# Design review: an antibody Fv against a Bacteroidota HTH domain

The binder covers a mostly helical surface of an HTH domain-containing protein from Bacteroidota. Lysines and arginines are plentiful there, mixed with serines, a few acidic and hydrophobic side chains, and a short loop between helices.

Target sequence: MSNNSISKLDYLNQLIRTKATGSPERLAKKMAVCKRSVFSYLDILRELGAKIAYDQYKKTYYYEEAGTFNFKFQKES

Starting Fv sequence: VH: EVQLVESGPGLVQPSQSLSITCTVSGFSLTSYDVHWVRQSPGKGLEWLGVIYKNGDTNYNAAFISRLSITKDNSKSQVFFKMNSLQPNDTAVYYCDRADTKDYVLDYWGQGTLVTVSA VL: DVLMTQSPLSLPVSLGDQASISCRSSQTLYLLNDGNYLEWYLQKPGQSPKLLIYKGSNRYYGVPDRFSGSGSGTDFTLKISRVEAEDLGVYYCFQDFLSPSTFGGGTKLEIK

This is the structural model for those sequences.
Amino acid sequence: MSNNSISKLDYLNQLIRTKATGSPERLAKKMAVCKRSVFSYLDILRELGAKIAYDQYKKTYYYEEAGTFNFKFQKES
Amino acid sequence: EVQLVESGPGLVQPSQSLSITCTVSGFSLTSYDVHWVRQSPGKGLEWLGVIYKNGDTNYNAAFISRLSITKDNSKSQVFFKMNSLQPNDTAVYYCDRADTKDYVLDYWGQGTLVTVSA
Amino acid sequence: DVLMTQSPLSLPVSLGDQASISCRSSQTLYLLNDGNYLEWYLQKPGQSPKLLIYKGSNRYYGVPDRFSGSGSGTDFTLKISRVEAEDLGVYYCFQDFLSPSTFGGGTKLEIK
């Protein structure tokens, strides 16, 4: 598995949280992926439990319910 | 019938700009993305960039400083411009349609040969 | 950029033979539970490339079932079960997962 996939999911999460994704086309450019990959990354976040909608007037994806993902290792005591 | 036809200058002098027009028929530029690919003996097939149905673009970073893709939806034309051509830019240049389901390059133009003088 | 390495560069065959063409990518093309972003194209002499296989193993419309794609991650194979004259030309693998999209160097299928 590519390390870039996890970093891209984390970046996508931050953009959705801040309502700064842009359209799918602009998001592909921001993420340095092909346009089809954008939809696949969004579907991964949906499978992990996020409800993600698109606002066509503001041109952004957003979480319908406030939340976030943490893709960092957290050490247990 | 879906068709894409590239029209270019044929011969270009070093340091000059290349302009190619892709004329499409059988589909709307407001519904489909159009990609540009070139084919040369030295580098083979190279993806150059895309203009999306909404007009936004994404360019291969190797070409971003000298490449501009625009379109006129009402004329069914996509315009490819590349500056500062050198002999290793000699290639057949294609415009390609991406389908809307899987984004595969399902229709290719016949290509236009652009030769840059040595 | 994702480097796509094809082998062999040239594959001489007799009509009716099975042919096997390899493509390796410098990065994985598999996205978790979504599949592999790998395509195969055939360019016949004097023509533009034409799509054969997408997502690693799906045949595009009109592609005969003697063509099959397999593999995952970084290693992919295109097989032709019985080569016909219309199958001759250059085969390219192509990734559309990471930008820029990149092609392999090609494998020429030719009569020996």

All structures and binding changes here come from computational prediction, and none is measured. Binder residues carry H: for the heavy chain or L: for the light chain, while unprefixed residues belong to the target. Numbering runs sequentially along each chain and follows no antibody scheme. Each variant is built on the best design so far, called the reference.

## 1. L:Tyr37 and L:Phe97

Phenylalanine in place of L:Tyr37, with tyrosine in place of L:Phe97, is predicted to leave the binder about as potent as the starting reference. L:Phe37 still lies against Arg36 and Ser37 but loses the hydrogen bond to Ser40. L:Tyr97 keeps its backbone bonds to Cys34 and Ser37 and adds hydrogen bonds to Ser5 and Tyr41. The gain and loss may cancel, or both may matter little. Neither edit is kept.

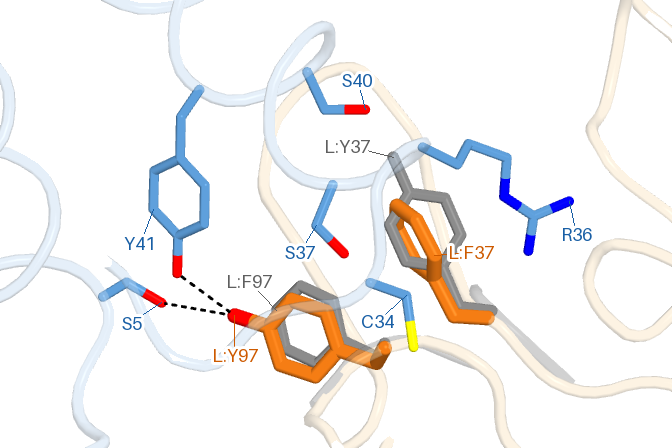
Phenylalanine in place of L:Tyr37 and tyrosine in place of L:Phe97, with old side chains gray, new ones orange, and target Ser5, Arg36, Ser37, Ser40 and Tyr41 blue. Here and below, any dashes link polar atoms that lie close in one sampled model; the text counts only contacts that most of the models share.

## 2. H:Tyr52 and H:Asp56

Introducing lysine in place of H:Tyr52 and glutamate in place of H:Asp56 sharply decreases predicted affinity. In the reference, the tyrosine rests on Glu25 and Lys35, and the aspartate forms a salt bridge with Arg26. The variant cannot be placed reliably. Repulsion from Lys35 or a misfit of the longer acid could be responsible, and both edits are dropped.

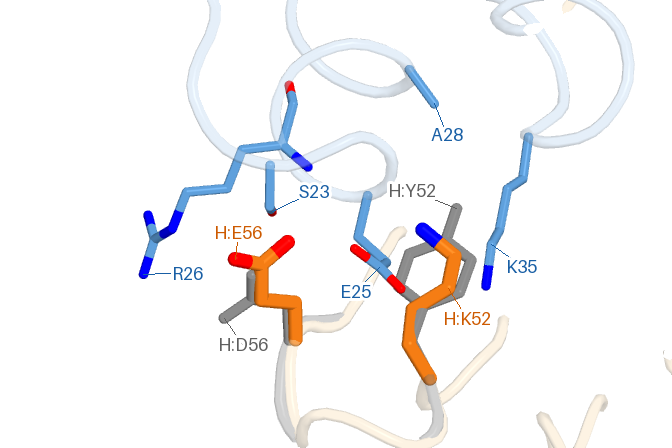
Lysine in place of H:Tyr52 and glutamate in place of H:Asp56, laid onto the reference pose near Glu25, Arg26 and Lys35.

## 3. L:Tyr37 and L:Phe97

The variant with threonine in place of L:Tyr37 and methionine in place of L:Phe97 is expected to bind less avidly than the reference. Both original rings contact Ser37, and the tyrosine also reaches Arg36 and Ser40. A short threonine and a flexible methionine may cover this helix poorly, though the new pose is uncertain. The reference stands.

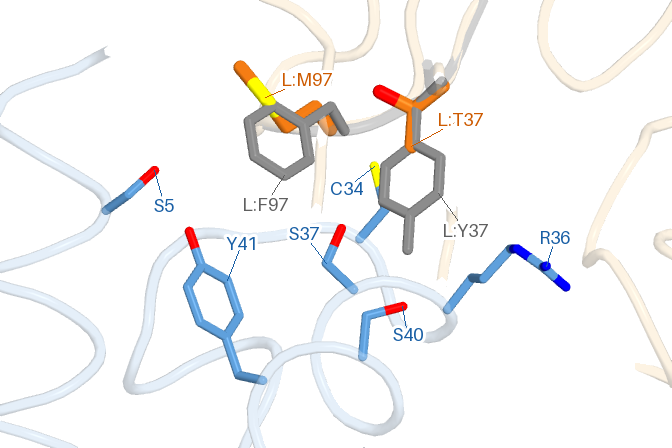
Threonine in place of L:Tyr37 and methionine in place of L:Phe97, laid onto the reference pose near Cys34, Arg36, Ser37 and Ser40.

## 4. L:Tyr37

Versus the reference, the variant with glutamine in place of L:Tyr37 is predicted to be much the weaker binder. No dependable pose emerges. Glutamine can form hydrogen bonds but lacks the flat ring that meets Arg36 and Ser37, which suggests that polarity alone is insufficient here. The edit is discarded.

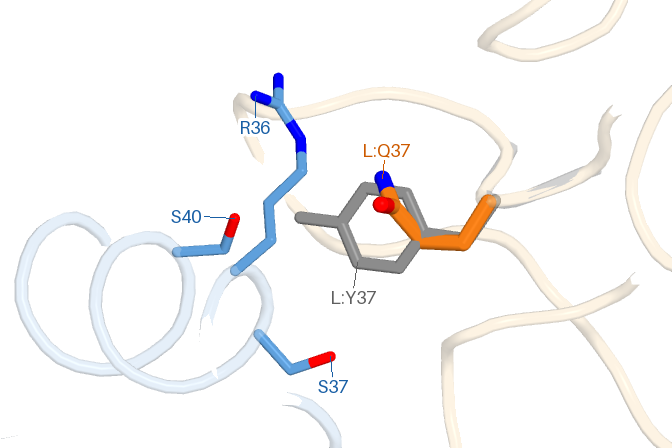
Glutamine in place of L:Tyr37, laid onto the reference pose beside Arg36, Ser37 and Ser40.

## 5. L:Ser99

Phenylalanine in place of L:Ser99 is predicted to render the binder more potent than the reference. Both residues contact Ala32 and Val33, although serine's backbone hydrogen bond to Ala32 is absent from the new model. The ring plausibly buries more of these nonpolar loop residues. Elsewhere, H:Asn58 gains contact with Lys29, and H:Asp102 gains a backbone hydrogen bond to Arg36. This variant becomes the reference.

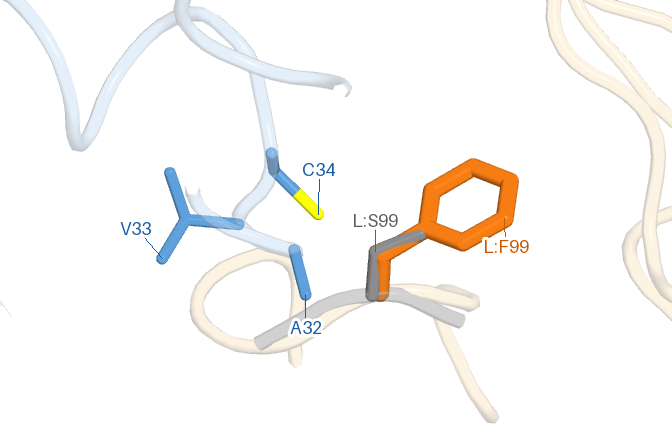
Phenylalanine in place of L:Ser99, beside Ala32, Val33 and Cys34.

## 6. L:Leu31 and L:Leu98

Introducing isoleucine in place of L:Leu31 and aspartate in place of L:Leu98 greatly lowers computed affinity. In the reference, L:Leu31 sits against Ser40, Tyr41 and Ile44, while L:Leu98 only grazes Lys8 and the loop from Ala32 to Cys34. The variant has no trustworthy pose, and this pairing cannot separate altered branching from added charge. Both leucines stay.

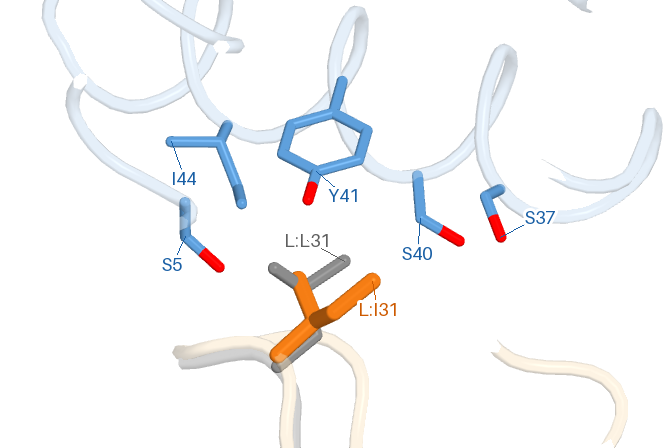
Isoleucine in place of L:Leu31, laid onto the reference pose near Ser40, Tyr41 and Ile44.

## 7. H:Tyr103

The variant with phenylalanine in place of H:Tyr103 is expected to bind about as well as the reference. Either ring lies against Lys35, Arg36 and Phe39, so the hydroxyl appears dispensable. The long carbon chains of lysine and arginine offer a ring useful packing surface despite their charged tips. Tyrosine is retained.

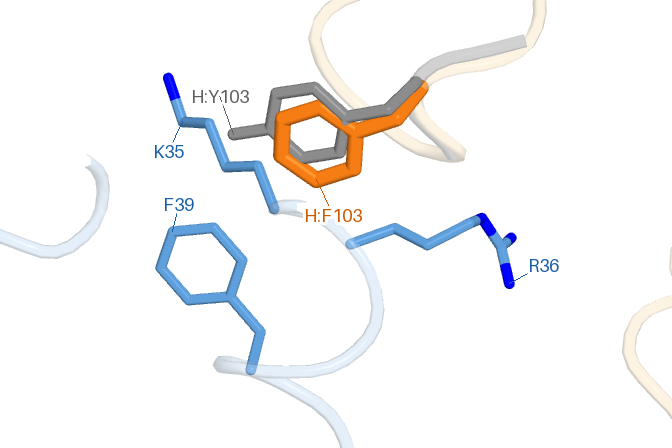
Phenylalanine in place of H:Tyr103, beside Lys35, Arg36 and Phe39.

## 8. H:Val104

Versus the reference, the variant with tyrosine in place of H:Val104 is modelled as a comparable binder. Valine only brushes Arg36, and tyrosine finds no consistent target contact, so the extra bulk seems to go unused. The reference is unchanged.

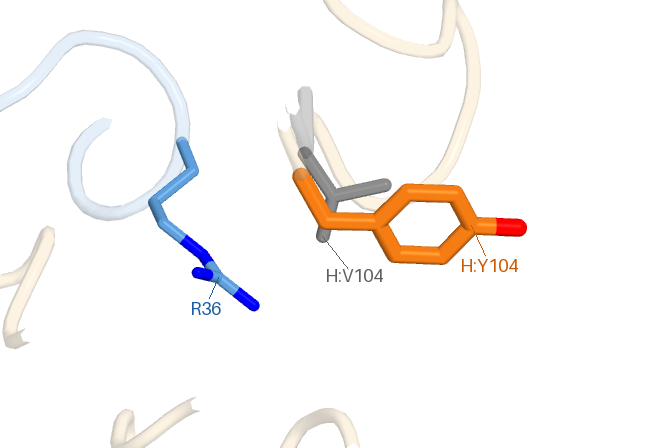
Tyrosine in place of H:Val104, shown with Arg36.

## 9. L:Asp96

Valine in place of L:Asp96 is predicted to make the binder less potent than the reference. Aspartate contacts Cys34 and Arg36 and forms a salt bridge with the arginine. Valine loses that bridge and merely skims Cys34 and Ser37, while neighbouring L:Phe97 loses its packing against Ser37. The acid probably both complements Arg36 and helps seat CDR-L3. Aspartate stays.

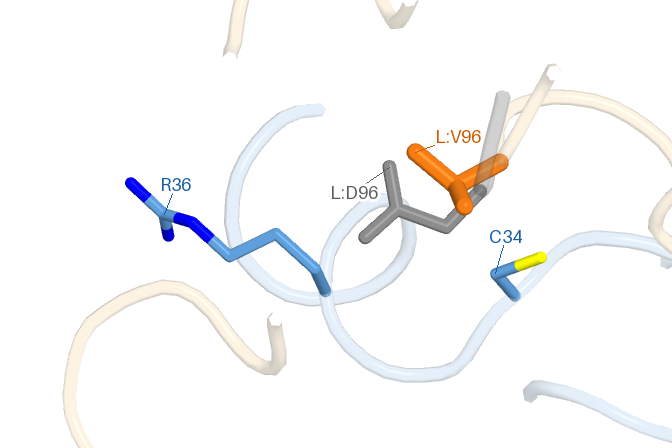
Valine in place of L:Asp96, shown with Cys34 and Arg36.

## 10. H:Tyr52

Introducing tryptophan in place of H:Tyr52 decreases predicted affinity. The larger ring keeps contact with Glu25 but trades Lys35 for Lys29, and the salt bridge between H:Asp56 and Arg26 disappears. The site seems to need a particular fit that aromatic character alone does not supply. The edit is dropped.

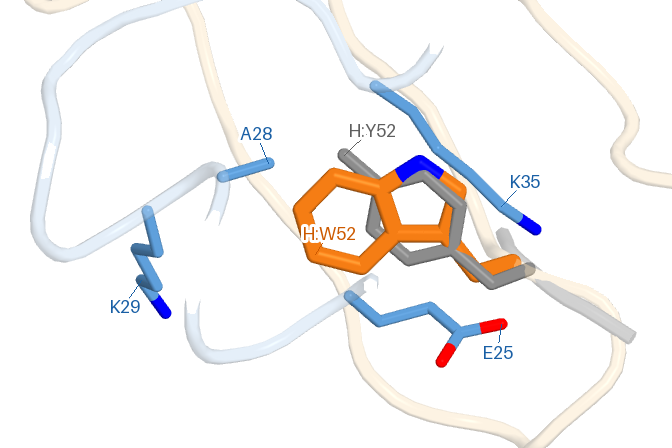
Tryptophan in place of H:Tyr52, among Glu25, Ala28, Lys29 and Lys35.

## 11. H:Asp102 and L:Tyr37

The variant with glutamine in place of H:Asp102 and phenylalanine in place of L:Tyr37 is expected to bind more avidly than the reference. H:Gln102 preserves the backbone hydrogen bond to Arg36. L:Phe37 gives up the bond to Ser40 but contacts Ser37 as well as Arg36, and L:Asp34 now settles against Ser40.

The ring at L:37 thus seems to matter more than its hydroxyl. These small contact changes do not clearly explain the gain, and neither edit is tested alone. Both carry forward into the new reference.

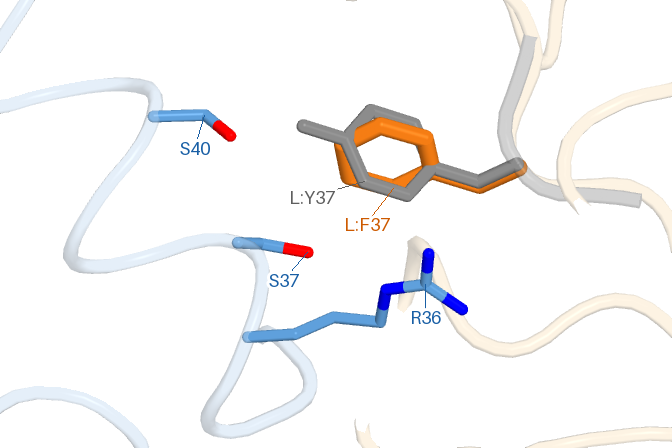
Phenylalanine in place of L:Tyr37, beside Arg36, Ser37 and Ser40.

## 12. H:Lys53

Versus the reference, the variant with tyrosine in place of H:Lys53 is predicted to be about an equally good binder. Both side chains make only glancing contact with Glu25 and Lys35, which may be why exchanging a charge for a ring matters little. Lysine remains.

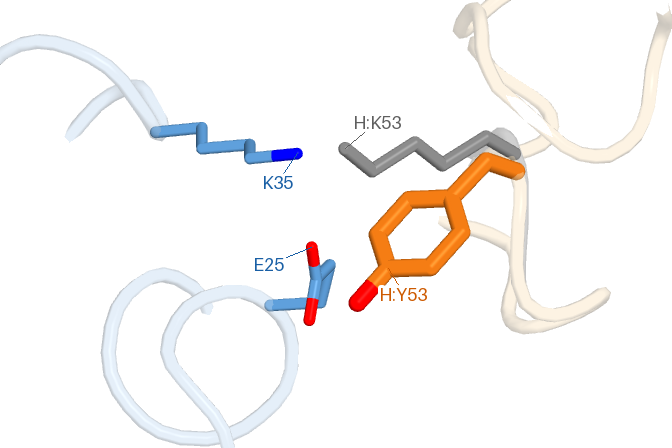
Tyrosine in place of H:Lys53, shown with Glu25 and Lys35.

## 13. L:Asp96 and L:Phe99

Glutamate in place of L:Asp96, with tryptophan in place of L:Phe99, is predicted to render the binder far less potent than the reference. L:Glu96 still meets Cys34 but exchanges packing against Arg36 for a backbone hydrogen bond. L:Trp99 keeps the contacts with Ala32 and Val33, including a backbone bond to Ala32 that the current reference also makes. The contacts do not account for so large a drop, though enlarging both residues may strain CDR-L3. Neither edit is kept.

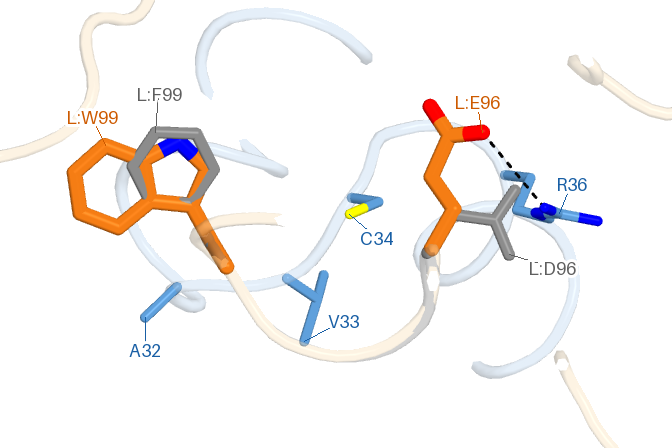
Glutamate in place of L:Asp96 and tryptophan in place of L:Phe99, near Ala32, Val33, Cys34 and Arg36.

## 14. H:Asn54 and L:Leu31

Introducing leucine in place of H:Asn54 and histidine in place of L:Leu31 steeply reduces computed affinity. The reference sets polar asparagine against Glu25 and nonpolar leucine against Ser40, Tyr41 and Ile44. Either edit could spoil that chemical match, but the variant's placement is too uncertain to show how. The reference holds.

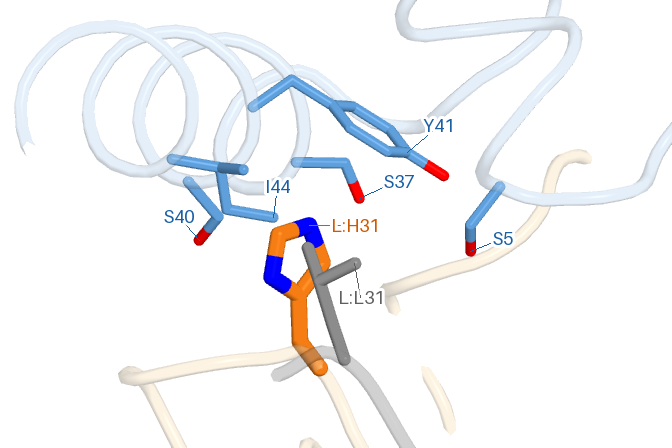
Histidine in place of L:Leu31, shown with Ser40, Tyr41 and Ile44.

## 15. L:Leu98

The variant with aspartate in place of L:Leu98 is expected to bind far less avidly than the reference. Leucine now rests against Lys8, where an acid might seem welcome, yet the variant yields no convincing pose. Aspartate may be costly to shield from water or may reshape CDR-L3. This edit could also suffice to explain variant 6, leaving the effect of isoleucine at L:31 unresolved. Leucine is retained.

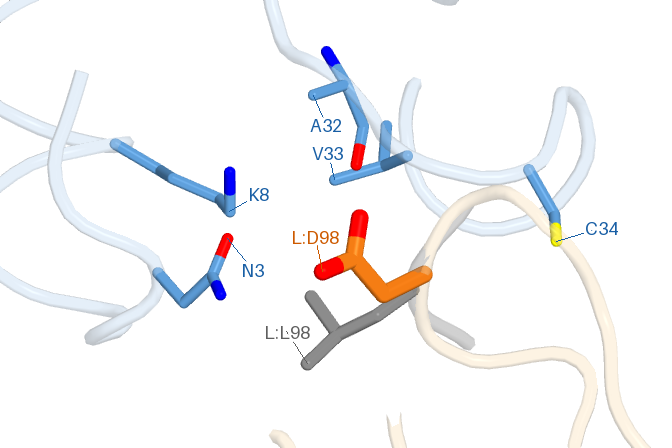
Aspartate in place of L:Leu98, laid onto the reference pose near Asn3, Lys8, Ala32, Val33 and Cys34.

## 16. L:Asp34

Versus the reference, the variant with lysine in place of L:Asp34 is predicted to be the stronger binder. Aspartate reaches only Ser40, to which it hydrogen-bonds. Lysine loses that bond but extends along Ser40, Asp43 and Ile44 and forms a salt bridge with Glu47. Its length and positive charge appear to suit this acidic stretch of an otherwise largely basic surface. The variant becomes the reference.

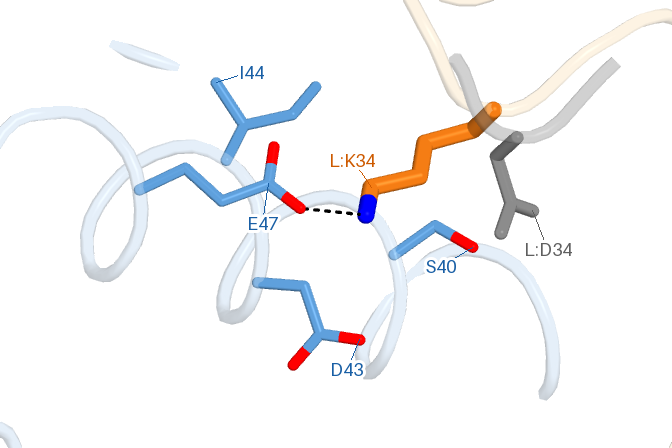
Lysine in place of L:Asp34, beside Ser40, Asp43, Ile44 and Glu47.

## 17. H:Val104

Lysine in place of H:Val104 is predicted to leave the binder about as potent as the reference. Valine's marginal contact with Arg36 gives way to no lasting target contact. As with tyrosine here, the side chain seems peripheral to the interface. Valine stays.

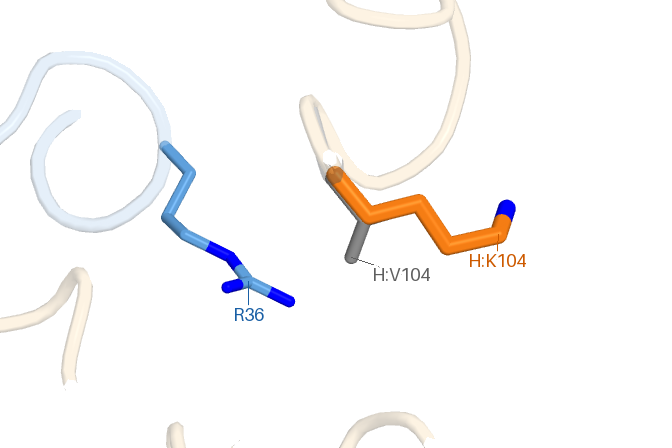
Lysine in place of H:Val104, shown with Arg36.

## The resulting design

Variant 16 is the best overall. It carries phenylalanine in place of L:Ser99, glutamine in place of H:Asp102, phenylalanine in place of L:Tyr37 and lysine in place of L:Asp34. It is predicted to bind far better than the starting design, and its interface is modelled with confidence.

Final sequence: VH: EVQLVESGPGLVQPSQSLSITCTVSGFSLTSYDVHWVRQSPGKGLEWLGVIYKNGDTNYNAAFISRLSITKDNSKSQVFFKMNSLQPNDTAVYYCDRADTKQYVLDYWGQGTLVTVSA VL: DVLMTQSPLSLPVSLGDQASISCRSSQTLYLLNKGNFLEWYLQKPGQSPKLLIYKGSNRYYGVPDRFSGSGSGTDFTLKISRVEAEDLGVYYCFQDFLFPSTFGGGTKLEIK

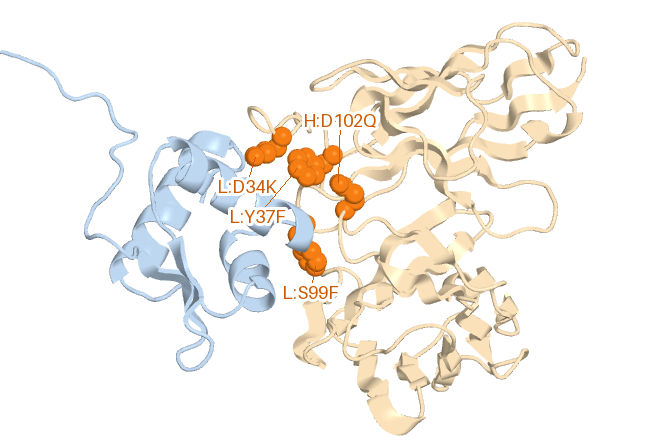
The whole final complex, with the target pale blue, the binder pale orange and the side chains that differ from the start as orange spheres.

## What this target wants from a binder

The predictions favor rings and acids around Arg36. In the final model, H:Tyr103 and L:Phe37 lie against it, L:Asp96 and L:Glu39 form salt bridges with it, and H:Gln102 adds a backbone hydrogen bond. Along the loop from Ala32 to Cys34, they favor backbone pairing by L:Phe97 and L:Phe99, with a nonpolar leucine between them.

On the flanks, the favored charge follows the local surface. H:Asp33 pairs with Lys35 and H:Asp56 with Arg26, whereas Glu47 is met by the long, positive L:Lys34. Tyrosine at H:52 fits against Glu25 and Lys35, and leucine at L:31 covers Tyr41 and Ile44.

The edits tried at H:53 and H:104 make little predicted difference, as does removing the hydroxyl at H:103. The predictions argue against losing the ring at L:37, removing the acid at L:96, enlarging H:Tyr52 to tryptophan, putting aspartate at L:98, or enlarging L:Asp96 and L:Phe99 together.